# Side-chain changes in a minibinder against a DUF2239 protein

The target was a DUF2239 domain-containing protein from Pseudomonadota, possibly a single domain of it.

Target sequence: MTDATSTPGLTAFLGCTRIAQGPRERVLADLRRRNDNPPALVFDDASGERVELDLWSTAPAPAADGGARPARGVGRPRLGVVAREVTLLPRHWDWLSRQPGGASVALRRLVEDARRVYADRDAARAAREAAYGFMSSVASALPGFEEASRALFAGDPERFAAHLSGWPADVADYARHLARGAWAAVPEQAS

Its binding site comprised a helical surface, bearing both aromatic and charged side chains, and neighbouring loops. The starting binder, 63 residues long, met it with two helices.

Starting binder sequence: MDFEELDKRHFNIMFDQFEYIKENAESLEEYEEELEDFMRFSIKMMRQRLRDYLRYRRRYRRR

Predicted structure:
């Protein structure tokens, strides 16, 4: 089964079955064609958040234009260095001056690395919340839901996967997809 | 569907996460930031749960 994770979009679940996936317009058309009652639940593939689609307003007034939000080609400012004065302890300046490229280069690398660590932590939190939100919506009655949720928030990918092993495949696959970022701070060297 | 039991399960998981934040924050500022993020997420979840409950109530109690 090679469900492409390739194109971010929306995913629709009817109970524990994935019934549609793709860009918003395609999922909306698929759900209108199916006309399920009650209607499927729709999730954003990136954030895991519930998405409310208006399935019953089918006045197909293809407002064919005006909707193009081209936003592309936004000019980016050129990234350059800006000189600013900073005060550090003498031992900090001594260490920085010995680094490859000198103090300025070393400082930029240290700041860039710190920014990356913060971004990784935020992304992991967002992934855990996305996975939990999805599981709460479609998997809360499945065996092991609470233990899987605890493993998710504990950052324990092996325990998380173990509790999903008996779940319907569509649910387990999507929960794993949303949770992939939750383990970014955990090295893969556990063996 | 037992909405009360689902709410209790969610609350227990939220309590465990609150205890984790308490035990691992290294400063008051870090504690407050983590708590605010967690509570914002929890409110979002509770709103969705209420929406689902009201839809269920409308759909099935009218019969």
């Amino acid at each position: 089964m090679t469900d492409a994770t390739s194109t971010p979009g929306l995913t629709a679940f009817l109970g524990c079955t994935r019934i549609a996936q793709g860009p918003r317009e395609r999922v909306l058309a698929d759900l209108r064609r199916r006309n399920d009652n009650p209607p499927a639940l729709v999730f954003d593939d990136a954030s895991g958040e519930r998405v409310e689609l208006d399935l019953w307003s089918t006045a197909p007034a293809p407002a064919a234009d005006g909707g193009a939000r081209p936003a592309r080609g936004v000019g980016r400012p050129r990234l350059g260095v800006v000189a600013r004065e900073v005060t550090l302890l003498p031992r900090h300046w001594d260490w920085l001056s010995r680094q490859p490229g000198g103090a300025s280069v070393a400082l930029r690398r240290l700041v860039e690395d710190a920014r990356r660590v913060y971004a990784d932590r935020d992304a992991a939190r967002a992934a855990r919340e996305a996975a939990y939100g999805f599981m709460s919506s479609v998997a809360s009655a499945l065996p092991g839901f609470e233990e899987a949720s605890r493993a998710l928030f504990a950052g324990d990918p092996e325990r998380f996967a173990a509790h999903l092993s008996g779940w319907p495949a569509d649910v387990a696959d999507y929960a794993r997809h949303l949770a992939r970022g939750a383990w970014a701070a955990v090295p893969e060297q556990a063996s | 569907m037992d909405f009360e039991e689902l709410d209790k399960r969610h609350f227990n998981i939220m309590f465990d996460q609150f205890e984790y934040i308490k035990e691992n924050a290294e400063s008051l500022e870090e504690y407050e930031e983590e708590l605010e993020d967690f509570m914002r997420f929890s409110i979002k979840m509770m709103r969705q749960r209420l929406r689902d409950y009201l839809r269920y109530r409308r759909r099935y109690r009218r019969r």

All structures and binding outcomes were computed, not measured. Each mutant was made from the current lead, initially the starting binder, and compared with it.

## R9Y and F41L

The R9Y/F41L mutant was set against the current lead, and its predicted binding was indistinguishable. In binder helix 1, Tyr9 lay against target Phe145 and Glu146, giving up arginine's salt bridge to Glu146 and hydrogen bond to the Ser140 backbone. In helix 2, Leu41 kept target Glu129 but exchanged Tyr132 for Phe153. New packing may have offset the lost bonds. Neither change was kept.

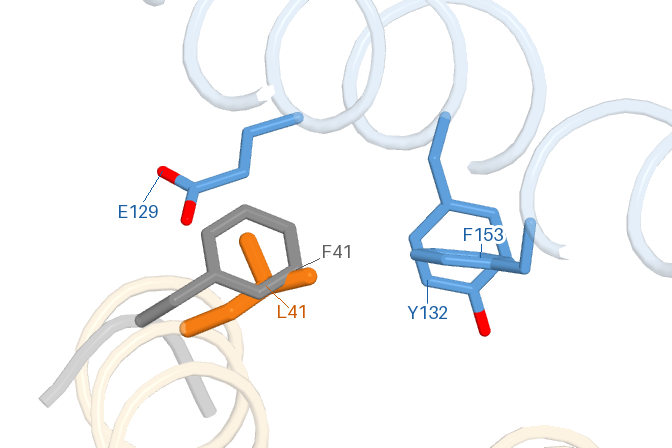
F41L beside target Glu129, Tyr132 and Phe153, with the old side chain gray, the new one orange and target residues blue. In every panel, a dashed line is a polar contact in that particular model; the text goes by what most predictions agree on, which may be fewer bonds.

## N12F and E34Y

The binder with N12F and E34Y was predicted to be comparable to the current lead. Binder Asn12 had only grazed target Arg150, whereas Glu34 had formed a salt bridge with target Arg125. Neither aromatic replacement found a steady partner, although contacts appeared elsewhere. Both were dropped.

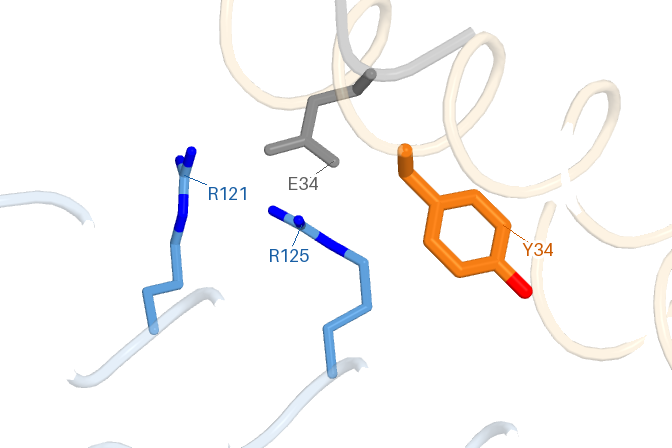
E34Y with target Arg121 and Arg125.

## H10L

H10L underperformed the current lead in predicted binding and was discarded. His10, in binder helix 1, had both touched and hydrogen-bonded to target Tyr132. The mutant could not be placed reliably, suggesting a need for the polar ring that leucine lacks.

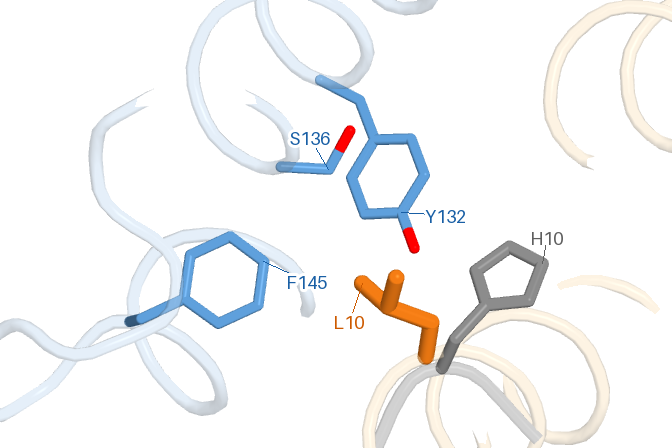
H10L with target Tyr132, Ser136 and Phe145.

## F41H

With F41H in place, predicted binding was weaker than for the current lead, which was retained. Binder Phe41 had rested against target Glu129 and Tyr132, and histidine left the binding mode uncertain. Since leucine had been tolerated alongside R9Y, hydrophobicity probably mattered more here than having a ring.

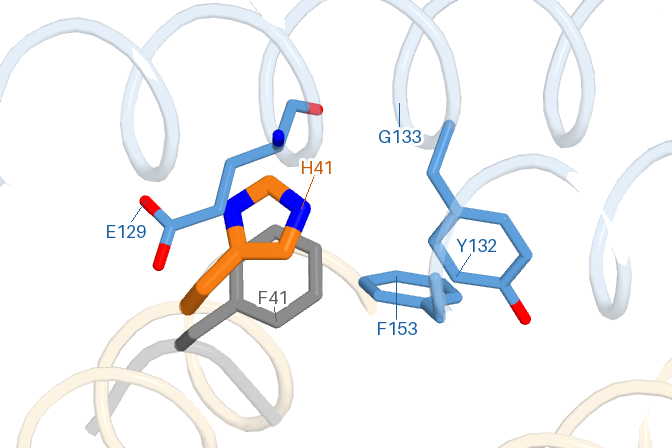
F41H with target Glu129, Tyr132, Gly133 and Phe153.

## Y60I

The Y60I mutant was indistinguishable from the current lead in predicted binding and was not kept. Near the end of binder helix 2, neither side chain made lasting contact with the target.

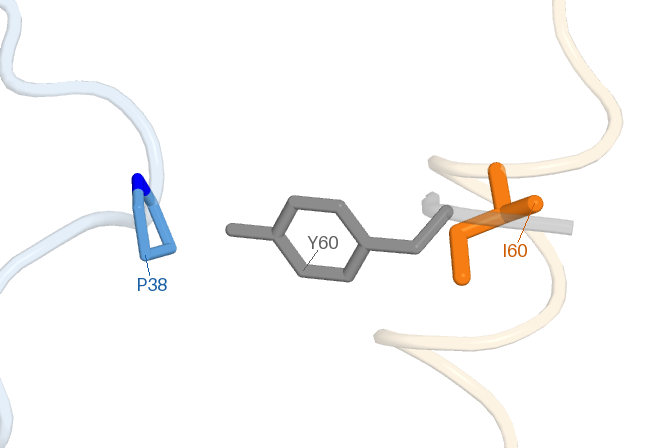
Y60I with target Pro38.

## Q48W and R55K

The binder carrying Q48W and R55K was expected to bind comparably to the current lead. In helix 2, Trp48 added target Glu52 to glutamine's contact with Arg50. Lys55, like arginine, paired with Glu52 while sitting near the positive Arg50. The charge pattern was thus preserved, and neither change was adopted.

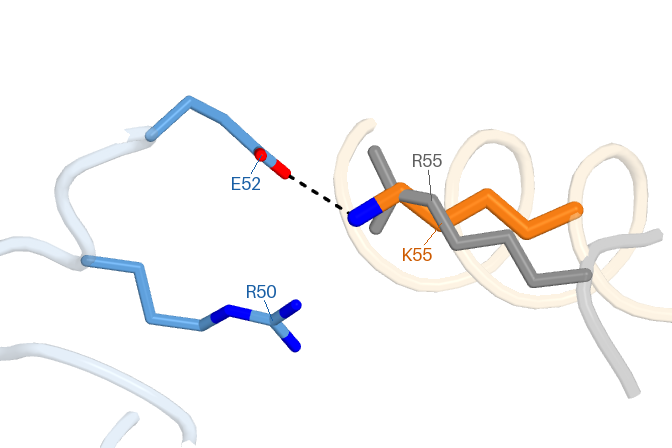
R55K with target Arg50 and Glu52.

## R55E

R55E matched the current lead in the prediction and was set aside. Reversing this binder charge removed both the salt bridge to target Glu52 and the like-charge approach to Arg50, leaving no steady contact. The lost attraction and lost repulsion may have cancelled.

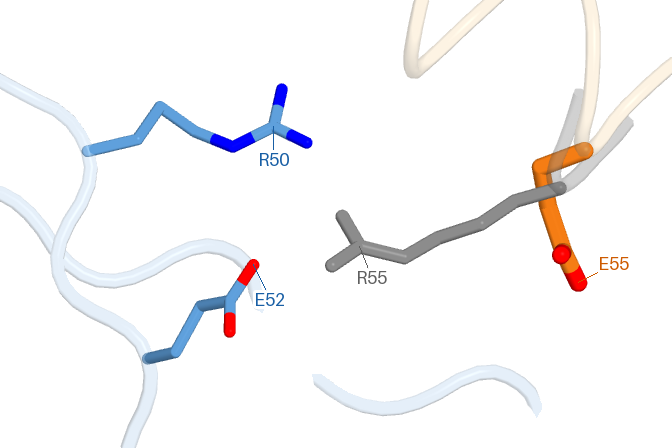
R55E with target Arg50 and Glu52.

## M45Y

With M45Y in place, modelled binding was about the same as for the current lead, which stayed. Met45, in binder helix 2, had covered target Tyr132 and Gly133, while tyrosine covered Tyr132 and Ser136. The ring apparently fitted without adding an advantage.

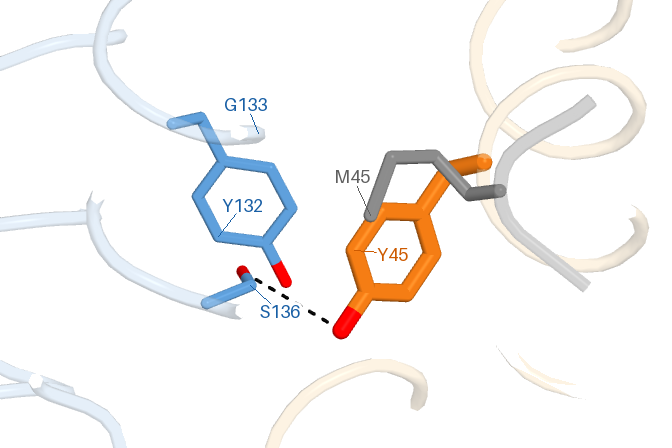
M45Y with target Tyr132, Gly133 and Ser136.

## I13D

Set against the current lead, the I13D mutant showed inferior predicted binding and was dropped. Ile13, in binder helix 1, had nestled among target Tyr132, Ser149 and Phe153. Aspartate yielded no dependable complex, probably because burying a charge between aromatic rings is costly.

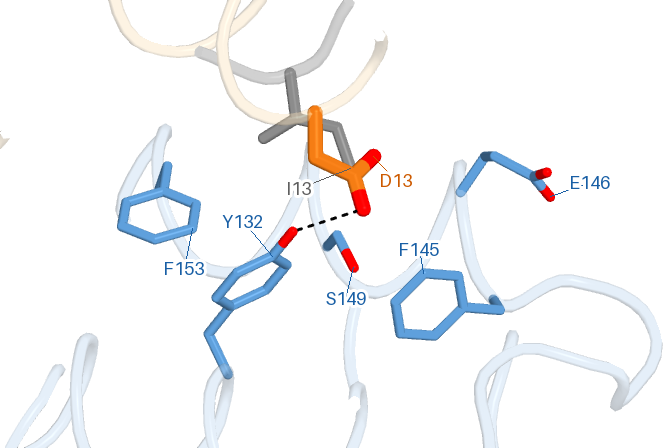
I13D with target Tyr132, Phe145, Glu146, Ser149 and Phe153.

## M45I

The binder with M45I was predicted to bind more strongly than the current lead, and replaced it. Ile45 kept target Tyr132 but lost Gly133. Elsewhere, binder Asn12 gained a hydrogen bond to target Glu146, and binder Gln17 reached target Phe153, as it had in several neutral mutants. The less flexible, branched side chain may have seated the helices better, though its own contacts did not explain the gain.

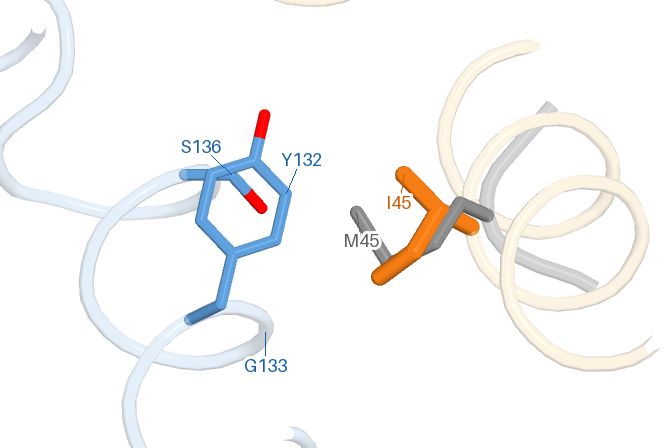
M45I with target Tyr132, Gly133 and Ser136.

## R9A, F41M and K44P

The set R9A, F41M and K44P fell far below the current lead in predicted binding and was discarded. Binder Arg9 had bonded to the target's Ser140 backbone, Phe41 had contacted target Glu129 and Tyr132, and Lys44 had paired with target Glu49. No reliable arrangement emerged for the mutant. Proline may have disrupted helix 2, but the three effects could not be separated.

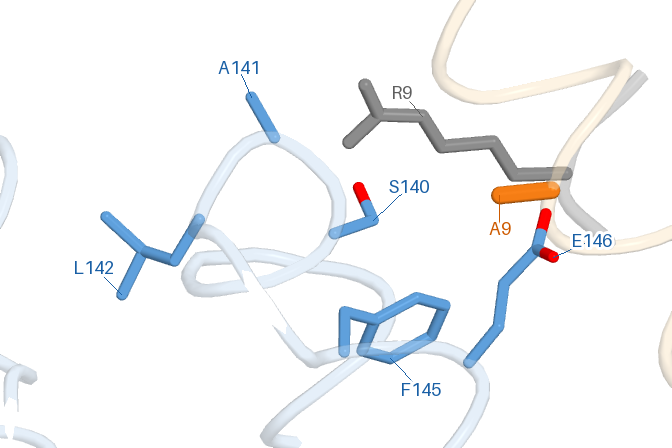
R9A with target Ser140, Ala141, Leu142, Phe145 and Glu146.

## I45S

With I45S in place, computed binding was weaker than for the current lead, so isoleucine stayed. Binder Ser45 lost the contact with target Tyr132 that methionine, tyrosine and isoleucine had all made. It was presumably too small and polar to cover that ring.

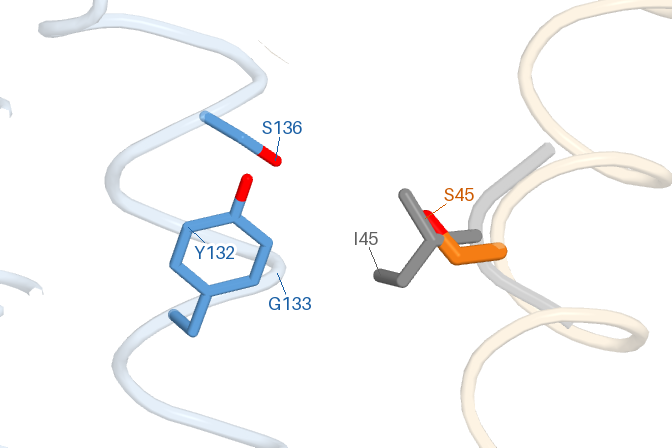
I45S with target Tyr132, Gly133 and Ser136.

## D37H

The D37H mutant was compared with the current lead, and its predicted binding was superior. In binder helix 2, histidine replaced aspartate's salt bridge to target Arg125 with a hydrogen bond while staying against that side chain. Binder Glu34 regained its salt bridge to Arg125, so one acid and a polar ring may have suited the arginine better than two neighbouring acids. The change was carried forward.

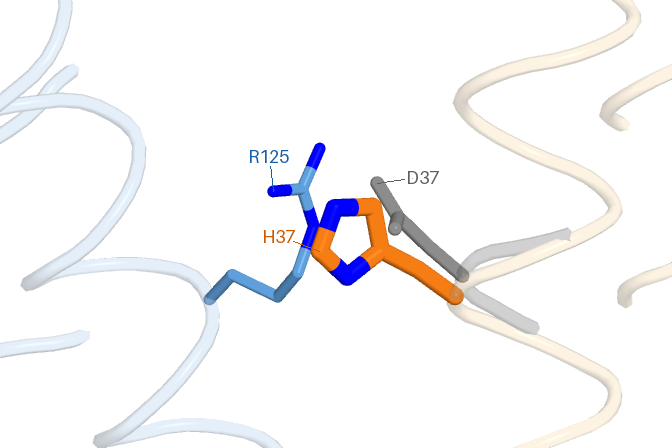
D37H with target Arg125.

## R9P, F41L and R49Y

The binder with R9P, F41L and R49Y was predicted to bind more weakly than the current lead and was not kept. Binder Pro9 still touched target Phe145 and Glu146 but lost the hydrogen bond to the Ser140 backbone. Leu41 retained phenylalanine's partners, and Tyr49 preserved arginine's bond to the target's Ser136 backbone. Contacts shifted elsewhere, with binder Leu6, Met14 and Arg59 losing theirs. Proline distorting helix 1 was a plausible but untested cause.

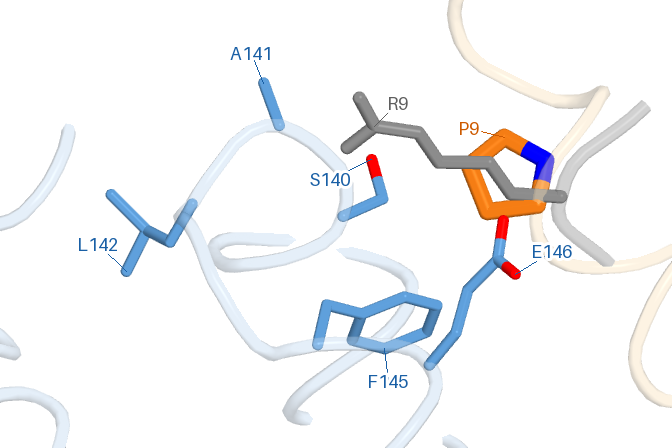
R9P with target Ser140, Ala141, Leu142, Phe145 and Glu146.

## M14F, D16A and E30D

Together, M14F, D16A and E30D outperformed the current lead in the prediction, and all were adopted. Binder Phe14 took over methionine's contact with target Tyr132, placing ring against ring. Ala16 gave up a salt bridge to target Arg150, while Asp30 formed one with target Arg121 where glutamate had lacked a steady partner. Binder His10 and Phe38 gained contacts, and Arg49 and Arg59 lost hydrogen bonds. Closer aromatic packing may have helped, but no change was tested alone.

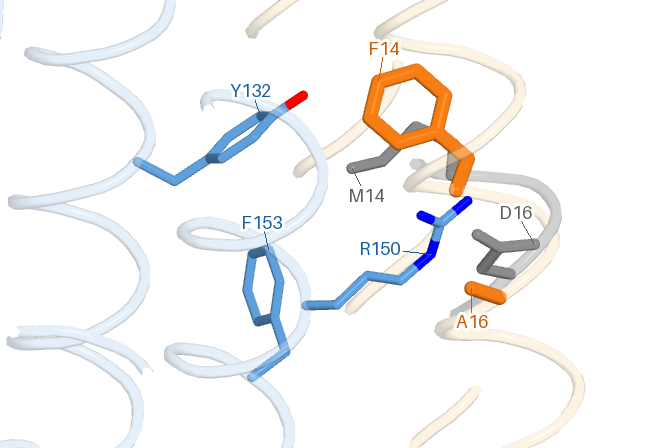
M14F and D16A with target Tyr132, Arg150 and Phe153.

## E34D

With E34D in place, predicted binding was about the same as for the current lead, and glutamate was retained. Binder Glu34 had bridged target Arg121 and Arg125, whereas the shorter aspartate reached only Arg125. The second bridge appeared dispensable.

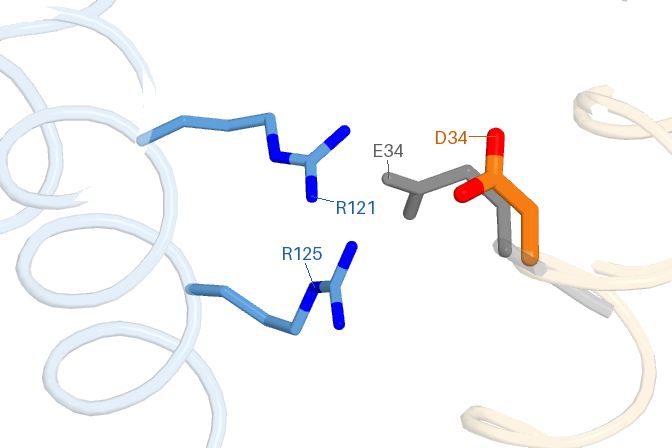
E34D with target Arg121 and Arg125.

## L6Q and I13V

The L6Q/I13V mutant proved superior to the current lead in predicted binding and succeeded it. Binder Gln6 kept target Ser140 but lost Ala141, which binder Met1 now touched. Val13 lost target Phe145 while retaining Tyr132, Glu146, Ser149 and Phe153. New hydrogen bonds joined binder Arg9 to the target's Leu142 backbone and binder His10 to target Ser140. Helix 1 may have settled closer to this loop, though neither change could be credited alone.

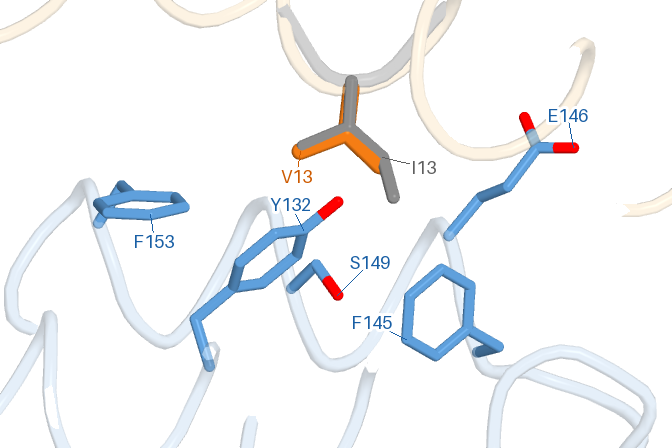
I13V with target Tyr132, Phe145, Glu146, Ser149 and Phe153.

## Q17W, H37W and D52N

The binder with Q17W, H37W and D52N was expected to bind more weakly than the current lead and was dropped. Binder Trp17 stayed against target Phe153. Trp37 spread across target Arg125, Arg128 and Glu129, keeping histidine's hydrogen bond to Glu129 but not that to Arg125. Asn52 lost aspartate's salt bridge to target Arg50. Binder Gln6 and His10 also lost their links to target Ser140, and Phe38 its contact with Phe153. The bulky rings may have shifted the binder, or the lost charge may have mattered.

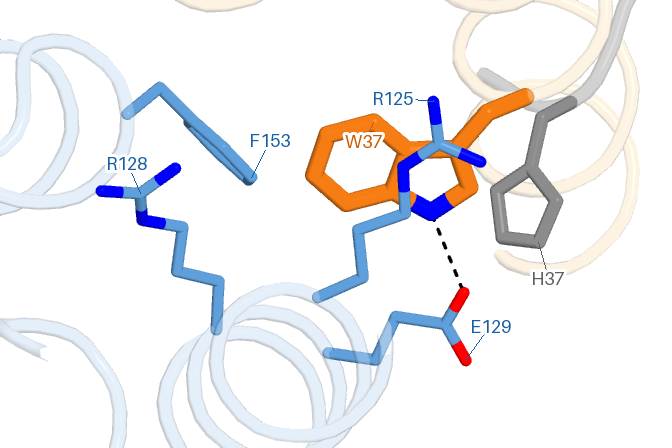
H37W with target Arg125, Arg128, Glu129 and Phe153.

## The best design and what the target favored

The best design carried L6Q, I13V, M14F, D16A, E30D, D37H and M45I. Its interface was modelled with confidence, and its predicted binding was far better than the starting binder's.

Final binder sequence: MDFEEQDKRHFNVFFAQFEYIKENAESLEDYEEELEHFMRFSIKIMRQRLRDYLRYRRRYRRR

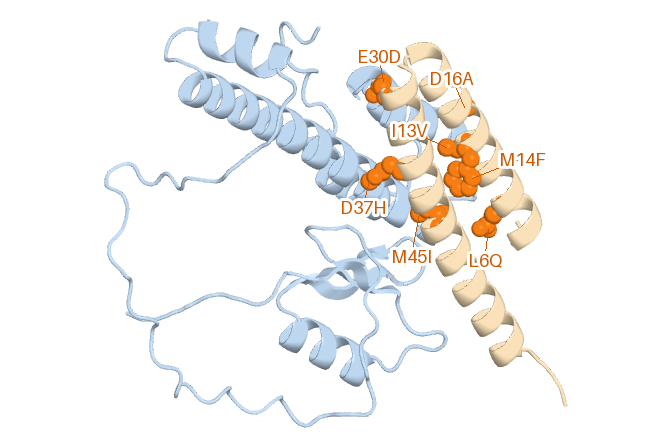
The final complex, with the target pale blue, the binder pale orange and side chains differing from the start as orange spheres.

The predictions favored a largely hydrophobic cluster around target Tyr132 and Phe153. In the binder, this meant a branched aliphatic residue at 13, a sizeable nonpolar residue at 41 and isoleucine at 45, with phenylalanine at 14 supported only in combination. Histidine at 10 supplied both packing and hydrogen bonds.

Around this cluster, the predictions favored binder His37 beside target Arg125. The best design also retained Arg9 against the target's Ser140 loop, and Glu34, Lys44 and Asp52 opposite target Arg125, Glu49 and Arg50, respectively, although their individual importance was not established. Binder positions 55 and 60 tolerated the changes tried. The predictions argued against charge at 13, leucine at 10, histidine at 41 and serine at 45 and, on evidence from combined changes only, against helical prolines and paired tryptophans at 17 and 37.